The target is an NTPase from Chloroflexota.

Target sequence: MAPTQAGEGPNCRVISPTPTRVVYFGCGKDCGVRGGPLTPPKVLLTGRPGIGKTTAIMRFLESVPSRRCRGFYTQEWREGGQRVGFWAITLAGERAVLAHVDFSRRHAVGRYGVDVAAFEALVLPELEGRGGAVDLFVLDEIGKMECLSPRFQEAVWRLLEGPVPLLGTIPLQGGGPFIERVRARPDVALWPVTPSNRDALPRQLLERFSVWWAQASEHREGGTP

Starting binder sequence: MRRVYRIANRLLILGFRDARAFERLERRLSRRDARRVAALLERIRRGGFRVSPAVERFIRRHR

Structure prediction before any mutation:
């Protein structure tokens, strides 16, 4: 029995501008009265493999060292110039092999066997938010290998519905029904990564998430949560 | 060979998460399996990132 989808509210997206350059709080000049709270940003970078999605995320994270970020990223494992597998690495620096050409092919993507159990053991505890408040979840990648885990799929969906901002990556196309459903969510912002934009993406990510974090802080201070 | 990769992957995780479970798994390995796993872990380490202190010790011990 899959859990029923609950509480699909209206899809509110913050389209825009930074508060530091303009006296702007999402409603223009004087924001003493607002229409409603903004929703947390859910941003997924998409584009060709190797285009620089993980690099853009890592450079962005370097610019927010005071934020409590949880999640994981992946890296290719290369030997002698040949890709032989993939690492999964938590933001805390813990790591395991996600996939390898010499792994059992009970779970496989292309020529790589995938160690679903190790991936779950490494990553799922990070996605539960234990150990205090989380400012951002990082999921690189919501991809075909990772989504061989139904438990990971459930965690992704929960985080997308939850109150914490999310930054991740997702394949440009394909990947199966779950990945297609994630891409199709109206509250997910898909940001394509190209050679012409990738160097500006860390700054653009900083602007996007800083607007949210500044607004959340102002609500706590002004509204006396 | 597939078993060796699975054991290596478990040791990578346990080195970060549970030192007692790491030691119990290590004690269960035959000398031959421990050498094969240590060689694989050393190859992984040389591939460009650091591993837990428990894995470093394992590599030295079973070289």
């Amino acid at each position: 029995m899959a859990p029923t989808q609950a509480g699909e509210g209206p899809n509110c997206r913050v389209i825009s501008p930074t508060p530091t350059r303009v006296v702007y709080f999402g409603c223009g000049k004087d924001c003493g009265v607002r229409g409603g709270p903004l929703t947390p940003p859910k941003v997924l970078l998409t584009g060709r493999p190797g285009i620089g999605k993980t690099t853009a995320i890592m450079r962005f994270l370097e610019s927010v060292p005071s934020r409590r970020c949880r999640g994981f990223y992946t890296q290719e494992w290369r030997e002698g110039g040949q890709r032989v597998g993939f690492w999964a690495i938590t933001l805390a620096g813990e790591r395991a092999v996600l996939a390898h050409v010499d792994f059992s092919r009970r779970h496989a993507v292309g020529r790589y066997g995938v160690d679903v159990a190790a991936f779950e053991a490494l990553v799922l505890p990070e996605l539960e938010g234990r150990g205090g408040a989380v400012d951002l979840f990082v999921l690189d990648e919501i991809g075909k290998m990772e989504c061989l885990s139904p438990r990971f799929q459930e965690a992704v969906w929960r985080l997308l519905e939850g109150p914490v901002p999310l930054l991740g990556t997702i394949p440009l196309q394909g990947g199966g029904p779950f990945i297609e459903r994630v891409r199709a969510r109206p509250d997910v912002a898909l940001w394509p990564v190209t050679p012409s934009n990738r160097d500006a993406l860390p700054r653009q990510l900083l602007e996007r998430f800083s607007v949210w974090w500044a607004q959340a802080s102002e609500h706590r201070e002004g509204g006396t949560p | 060979m597939r078993r060796v990769y699975r054991i290596a992957n478990r040791l990578l995780i346990l080195g970060f998460r549970d030192a007692r479970a790491f030691e119990r798994l290590e004690r269960r390995l035959s000398r031959r399996d421990a050498r094969r796993v240590a060689a694989l872990l050393e190859r992984i380490r040389r591939g460009g990132f650091r591993v837990s202190p428990a894995v470093e010790r394992f590599i030295r011990r079973h070289r």

All structures and binding outcomes here come from computation, and none has been measured.

The first mutant is R17->S, in helix 1 of the binder. R17 lies against the target's E94, forms a salt bridge with it and hydrogen-bonds to the backbone of the target's L122. The variant is predicted to be strongly affinity-lowering, so the starting design remains the baseline. No reliable bound pose emerges. Serine is probably too short to bridge these sites, and it has no positive charge to offer the glutamate.

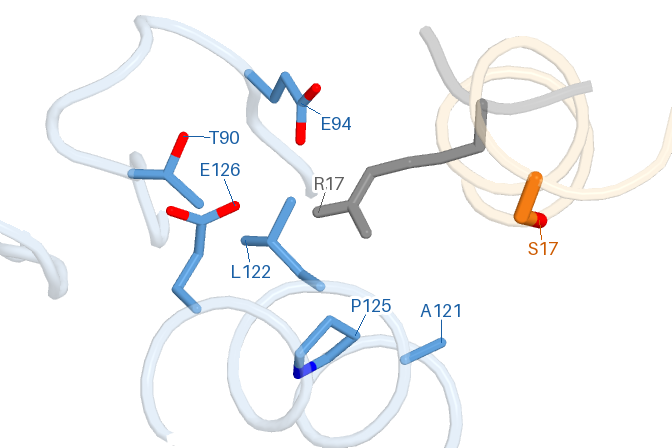
R17->S near the target's E94, A121 and L122, with the old side chain in gray, the new one in orange and target residues in blue. The close-ups each come from a single predicted structure, whose polar contacts are dashed; the text follows the consensus of the predictions, so the two can differ.

I44->A shortens a helix 3 side chain that rests on the target's W77 and W87. According to the prediction, it makes the binder far better at holding the target, and it becomes the baseline. Alanine still touches both tryptophans, and the binder's L12 now reaches W87 too. The branched isoleucine may have been propping the surfaces apart, whereas a methyl group lets the helices settle closer.

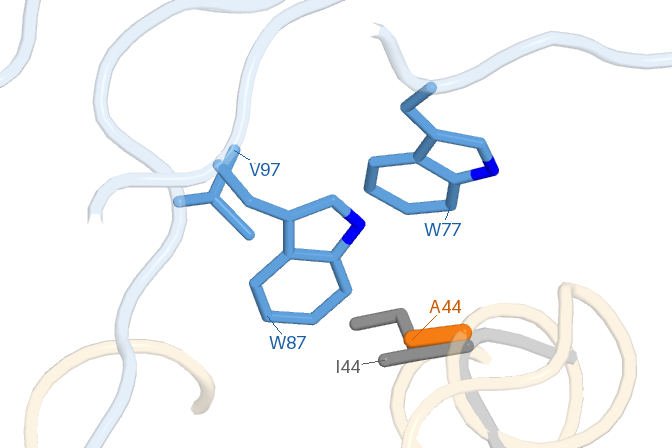
I44->A beside the target's W77, W87 and V97.

L12->Q puts an amide in place of the helix 1 leucine that now meets the target's W87. In this binder, the mutation is expected to reduce binding sharply, and it is dropped. The mutant has no dependable placement on the target. A likely reason is that glutamine brings a polar group, costly to bury, to a spot that suits hydrocarbon.

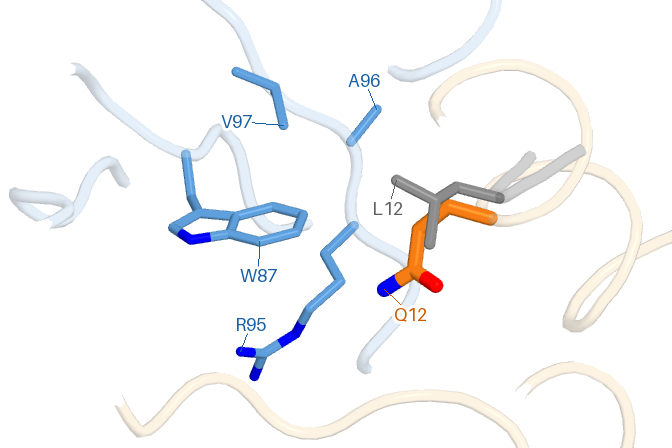
L12->Q with the target's W87, R95, A96 and V97.

N9->D alters a helix 1 residue that sits against the target's V97 and A118 and hydrogen-bonds to D115 and the V97 backbone. The modeled complex suggests that it greatly loosens binding relative to the baseline, which stays. The pose becomes uncertain. Aspartate has nearly the shape of asparagine, so chemistry is the probable cause: the amide's hydrogen-bond donor is gone, and a negative charge would face the target's D115.

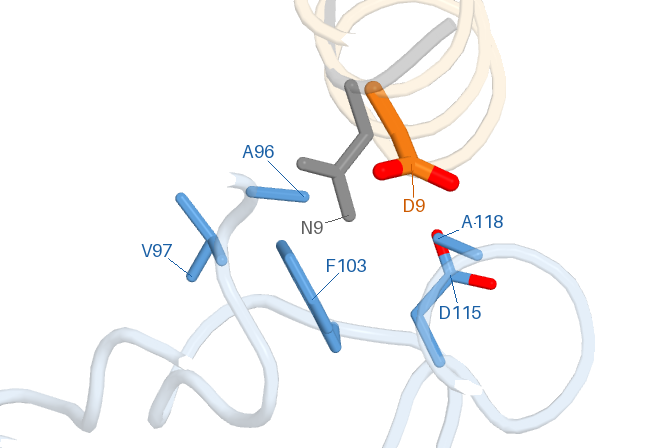
N9->D, laid onto the earlier design's pose, near the target's V97, D115 and A118.

L12->V puts a smaller hydrophobic residue at the binder position touching the target's W87. Predicted engagement with the target fades steeply, and leucine is kept. As with glutamine, no convincing pose is found. Hydrophobicity alone seems insufficient here: valine has less reach and is less comfortable in a helix, so the two mutants together point to a need for both leucine's shape and its nonpolar character.

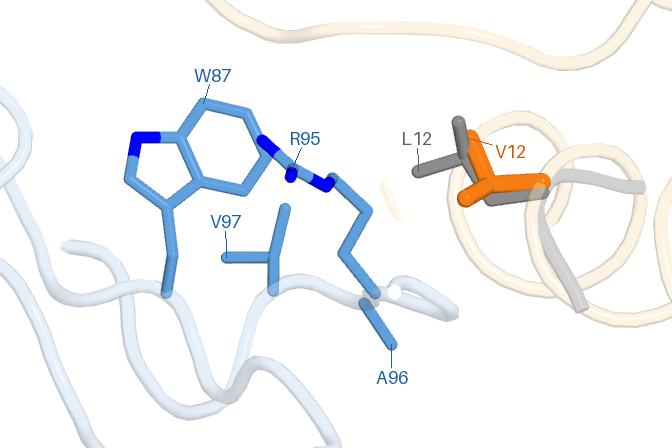
L12->V with the target's W87, R95, A96 and V97.

R17->E reverses a charge on the binder. In the baseline, R17 pairs with the target's E94, leans on E94 and L122, and hydrogen-bonds to the backbone of A121 and L122. The computed association is much weaker, and the mutation is not kept. The mutant cannot be placed with confidence. Like serine, glutamate can neither form the salt bridge nor donate to backbone carbonyls, and it would presumably repel E94 as well.

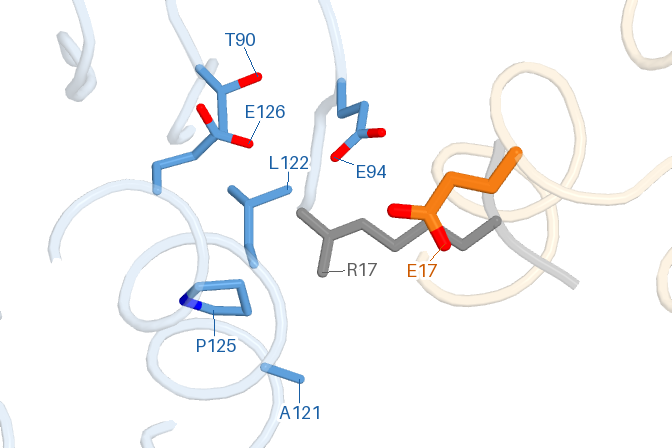
R17->E near the target's E94, A121 and L122.

R2->K keeps the positive charge at the start of helix 1, where the arginine touches the target's loop residue S104. The variant is predicted to be affinity-lowering, and the baseline stands. Lysine contacts the target's D102 instead. Farther away, the binder's R17 stops packing on L122 and its A44 leaves W77. The swap may shift how the whole binder sits, and retaining the charge does not prevent that.

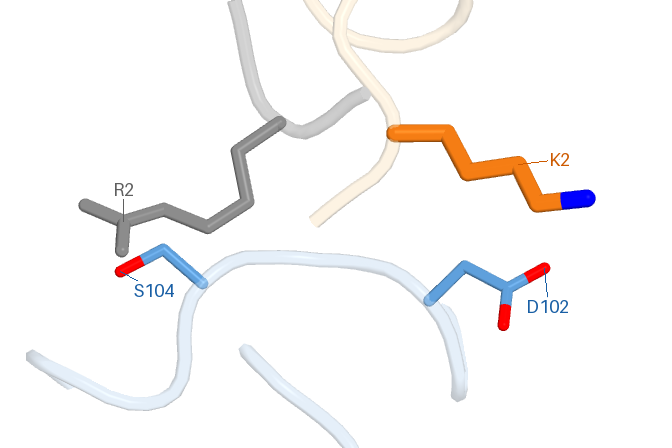
R2->K beside the target's D102 and S104.

N9->H places a ring where the binder's asparagine hydrogen-bonds to the target's D115 and V97 backbone, next to A118. According to the prediction, it makes the binder far worse at holding the target, so N9 stays. No trustworthy pose results. Histidine can donate hydrogen bonds, but it is bulkier and presents them in different directions. Taken with the aspartate mutant, this suggests a site that demands both the size and the bonding pattern of a small amide.

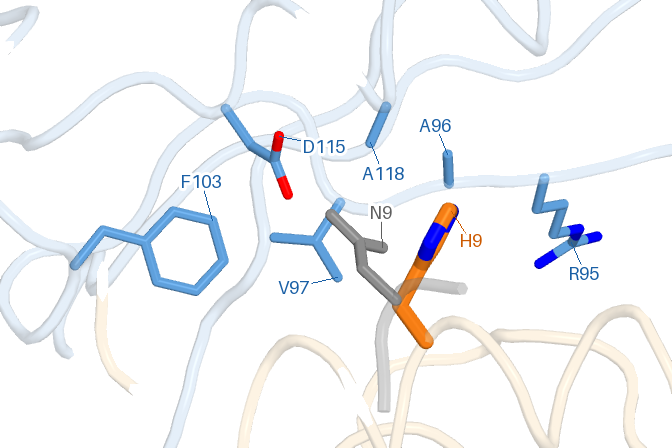
N9->H among the target's V97, F103, D115 and A118.

L40->F enlarges a helix 3 residue that has no consistent contact with the target. In this binder, it is predicted to boost binding greatly, and it joins I44->A in the baseline. F40 nestles against the target's W77, H100 and F103. The binder's L12 also picks up A96 and its F16 picks up R95, although Y5 gives up its hydrogen bond to the target's D102. The ring probably fills an aromatic-lined space that leucine could not occupy well, which outweighs the lost bond.

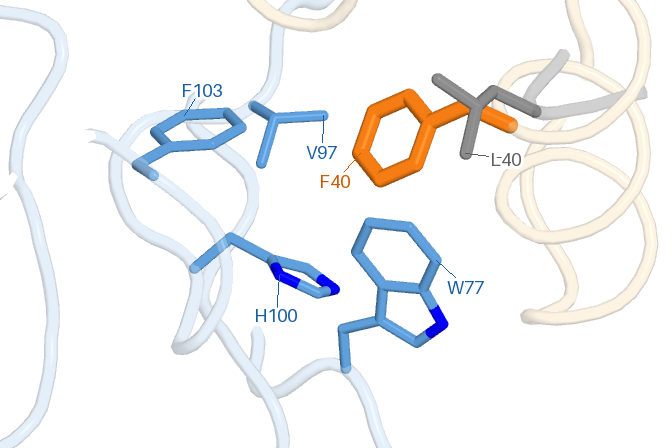
L40->F with the target's W77, V97, H100 and F103.

F49->M changes a binder loop residue whose ring lies on the target's Q75, W87, I89 and R95. The modeled complex suggests that it tightens binding, and it is carried forward. Methionine keeps only W87 and R95, and the binder's L12 comes off W87. In exchange, the binder's F40 adds V97 and its R43 adds W77. A slimmer, flexible side chain may let helix 3 seat better, so the benefit seems to arise away from the mutated position.

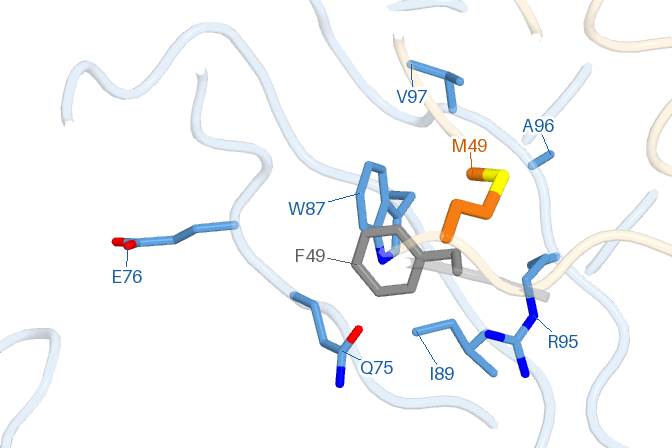
F49->M near the target's Q75, W87, I89 and R95.

F40->G removes the binder side chain that now contacts the target's W77, V97, H100 and F103. Predicted engagement falls off heavily, and phenylalanine is retained. Glycine makes no lasting contact, and the binder's L12 loses the target's A96 while M49 gains it. Neither leucine nor glycine engages this patch, which supports the idea that the ring itself is what helps. Glycine may also destabilize helix 3.

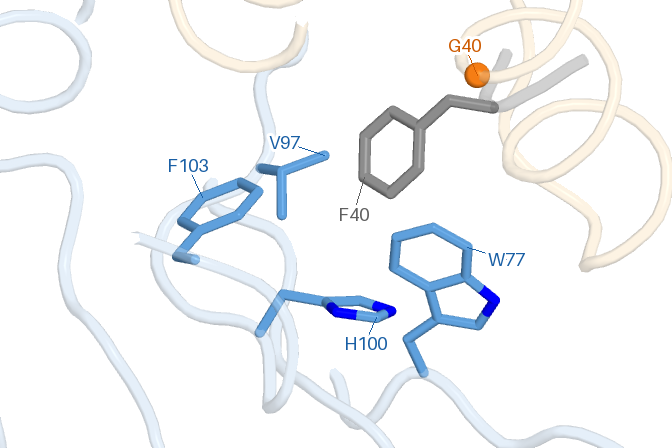
F40->G with the target's W77, V97, H100 and F103.

G47->F adds a large ring in helix 3, where the glycine only grazes the target's W77, R78 and W87. Relative to the baseline, the computed association is about the same, and the mutation is not adopted. F47 rests on the target's E79, as the binder's R43 now does too. An aromatic ring probably gains little from lying against a glutamate, so these added contacts bring no clear advantage.

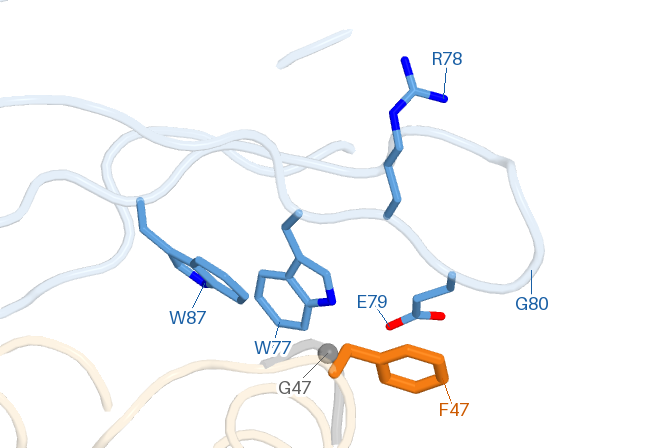
G47->F beside the target's W77, R78, E79 and W87.

F16->W enlarges the helix 1 ring that covers the target's strand residues G93, E94 and R95. The variant is predicted to be roughly affinity-preserving, and the baseline is unchanged. Tryptophan touches E94 alone. This stretch appears to accept either aromatic residue, perhaps because it is an open surface with no pocket to reward the larger ring.

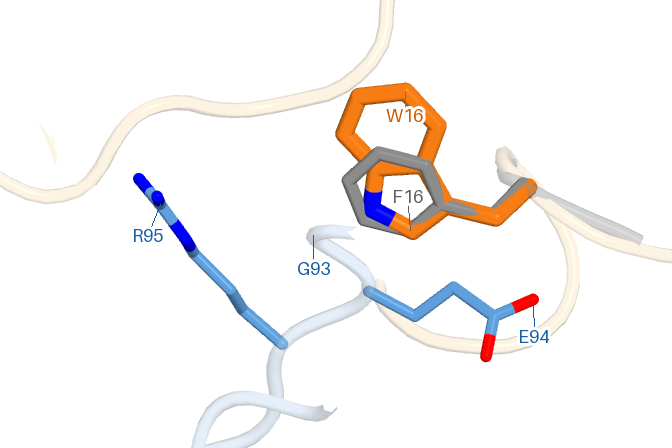
F16->W over the target's G93, E94 and R95.

R2->H replaces the binder arginine touching the target's S104 with a shorter, mostly neutral residue. According to the prediction, the binder is no better or worse at holding the target, and R2 stays. Histidine preserves the S104 contact. Lysine kept the charge, lost that contact and fared worse, so resting on S104 may matter more than being positive, though the two were tried on different baselines.

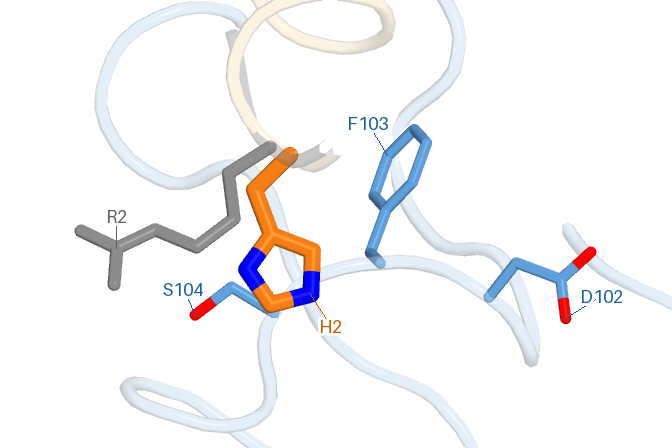
R2->H near the target's D102, F103 and S104.

I13->Q makes a helix 1 position polar where isoleucine sits against the target's A96 and L122. In this binder, it is expected to reduce binding, and it is set aside. Glutamine still touches L122 and forms a hydrogen bond to the backbone of the target's A118, but it loses A96. The binder's L12 also leaves A96, and R17 loses its bond to the L122 backbone. The new hydrogen bond apparently does not repay the loss of nonpolar packing between the target's strand and helix.

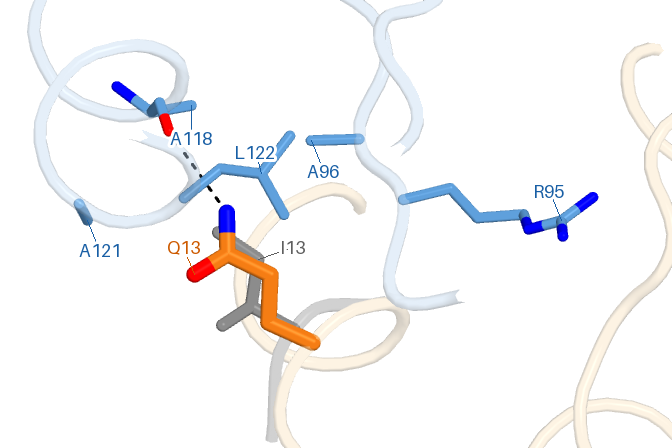
I13->Q among the target's A96, A118 and L122.

Y5->R exchanges a helix 1 aromatic, which lies on the target's D102 and F103, for a positive side chain. The modeled complex suggests that it loosens binding, so tyrosine is kept. Arginine touches both residues and adds a hydrogen bond to the D102 backbone, with no salt bridge to its side chain. Meanwhile, the binder's F40 loses V97 and its R43 loses the packing on W77. The flat tyrosine ring may brace this loop in a way that also keeps helix 3 in position.

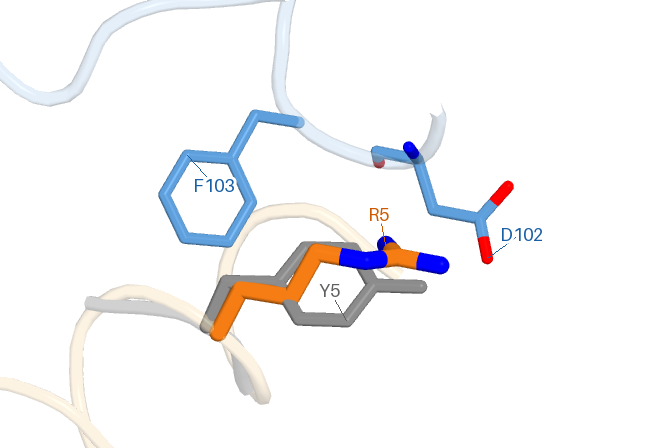
Y5->R beside the target's D102 and F103.

The best design overall is I44->A + L40->F + F49->M, which is predicted to bind far better than the starting design and has a confidently modeled interface.

Final binder sequence: MRRVYRIANRLLILGFRDARAFERLERRLSRRDARRVAAFLERARRGGMRVSPAVERFIRRHR

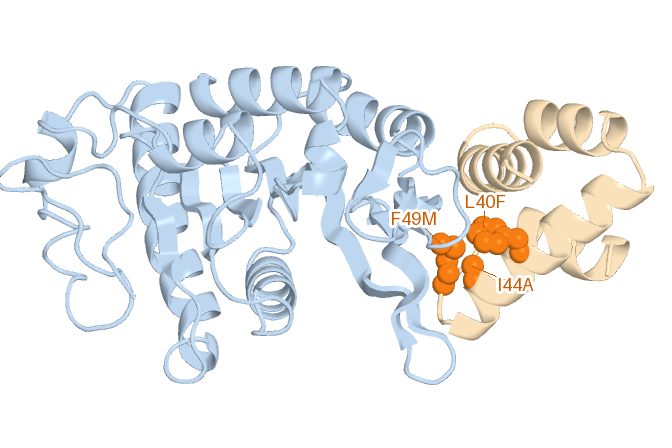
The whole final complex, with the target in pale blue, the binder in pale orange and the side chains that differ from the start as orange spheres.

The predictions favor a binder with specific polar anchors on helix 1. Position 9 wants asparagine, bonding to the target's D115 and V97 backbone, and position 17 wants arginine, pairing with E94 and bonding to the backbone of A121 and L122. Between them, leucine at 12 and isoleucine at 13 supply nonpolar packing on the target's A96, with I13 also reaching L122. Tyrosine at 5 is preferred to arginine against the target's D102 and F103.

On helix 3 and the loop after it, size needs matching to each site. The models favor phenylalanine at 40 against the target's W77, V97, H100 and F103, a small alanine at 44 beside W77, and methionine at 49 on W87 and R95. The binder's R43 forms salt bridges with the target's E79 and D102, but its contribution is untested.

There is some room at binder positions 2, 16 and 47, where histidine, tryptophan and phenylalanine, respectively, leave predicted binding about level. The changes to avoid are negative charge at 9 or 17, histidine at 9, serine at 17, glutamine at 12 or 13, valine at 12, lysine at 2 and loss of the ring at 40. An added hydrogen bond that costs nonpolar packing is also a poor trade in these predictions.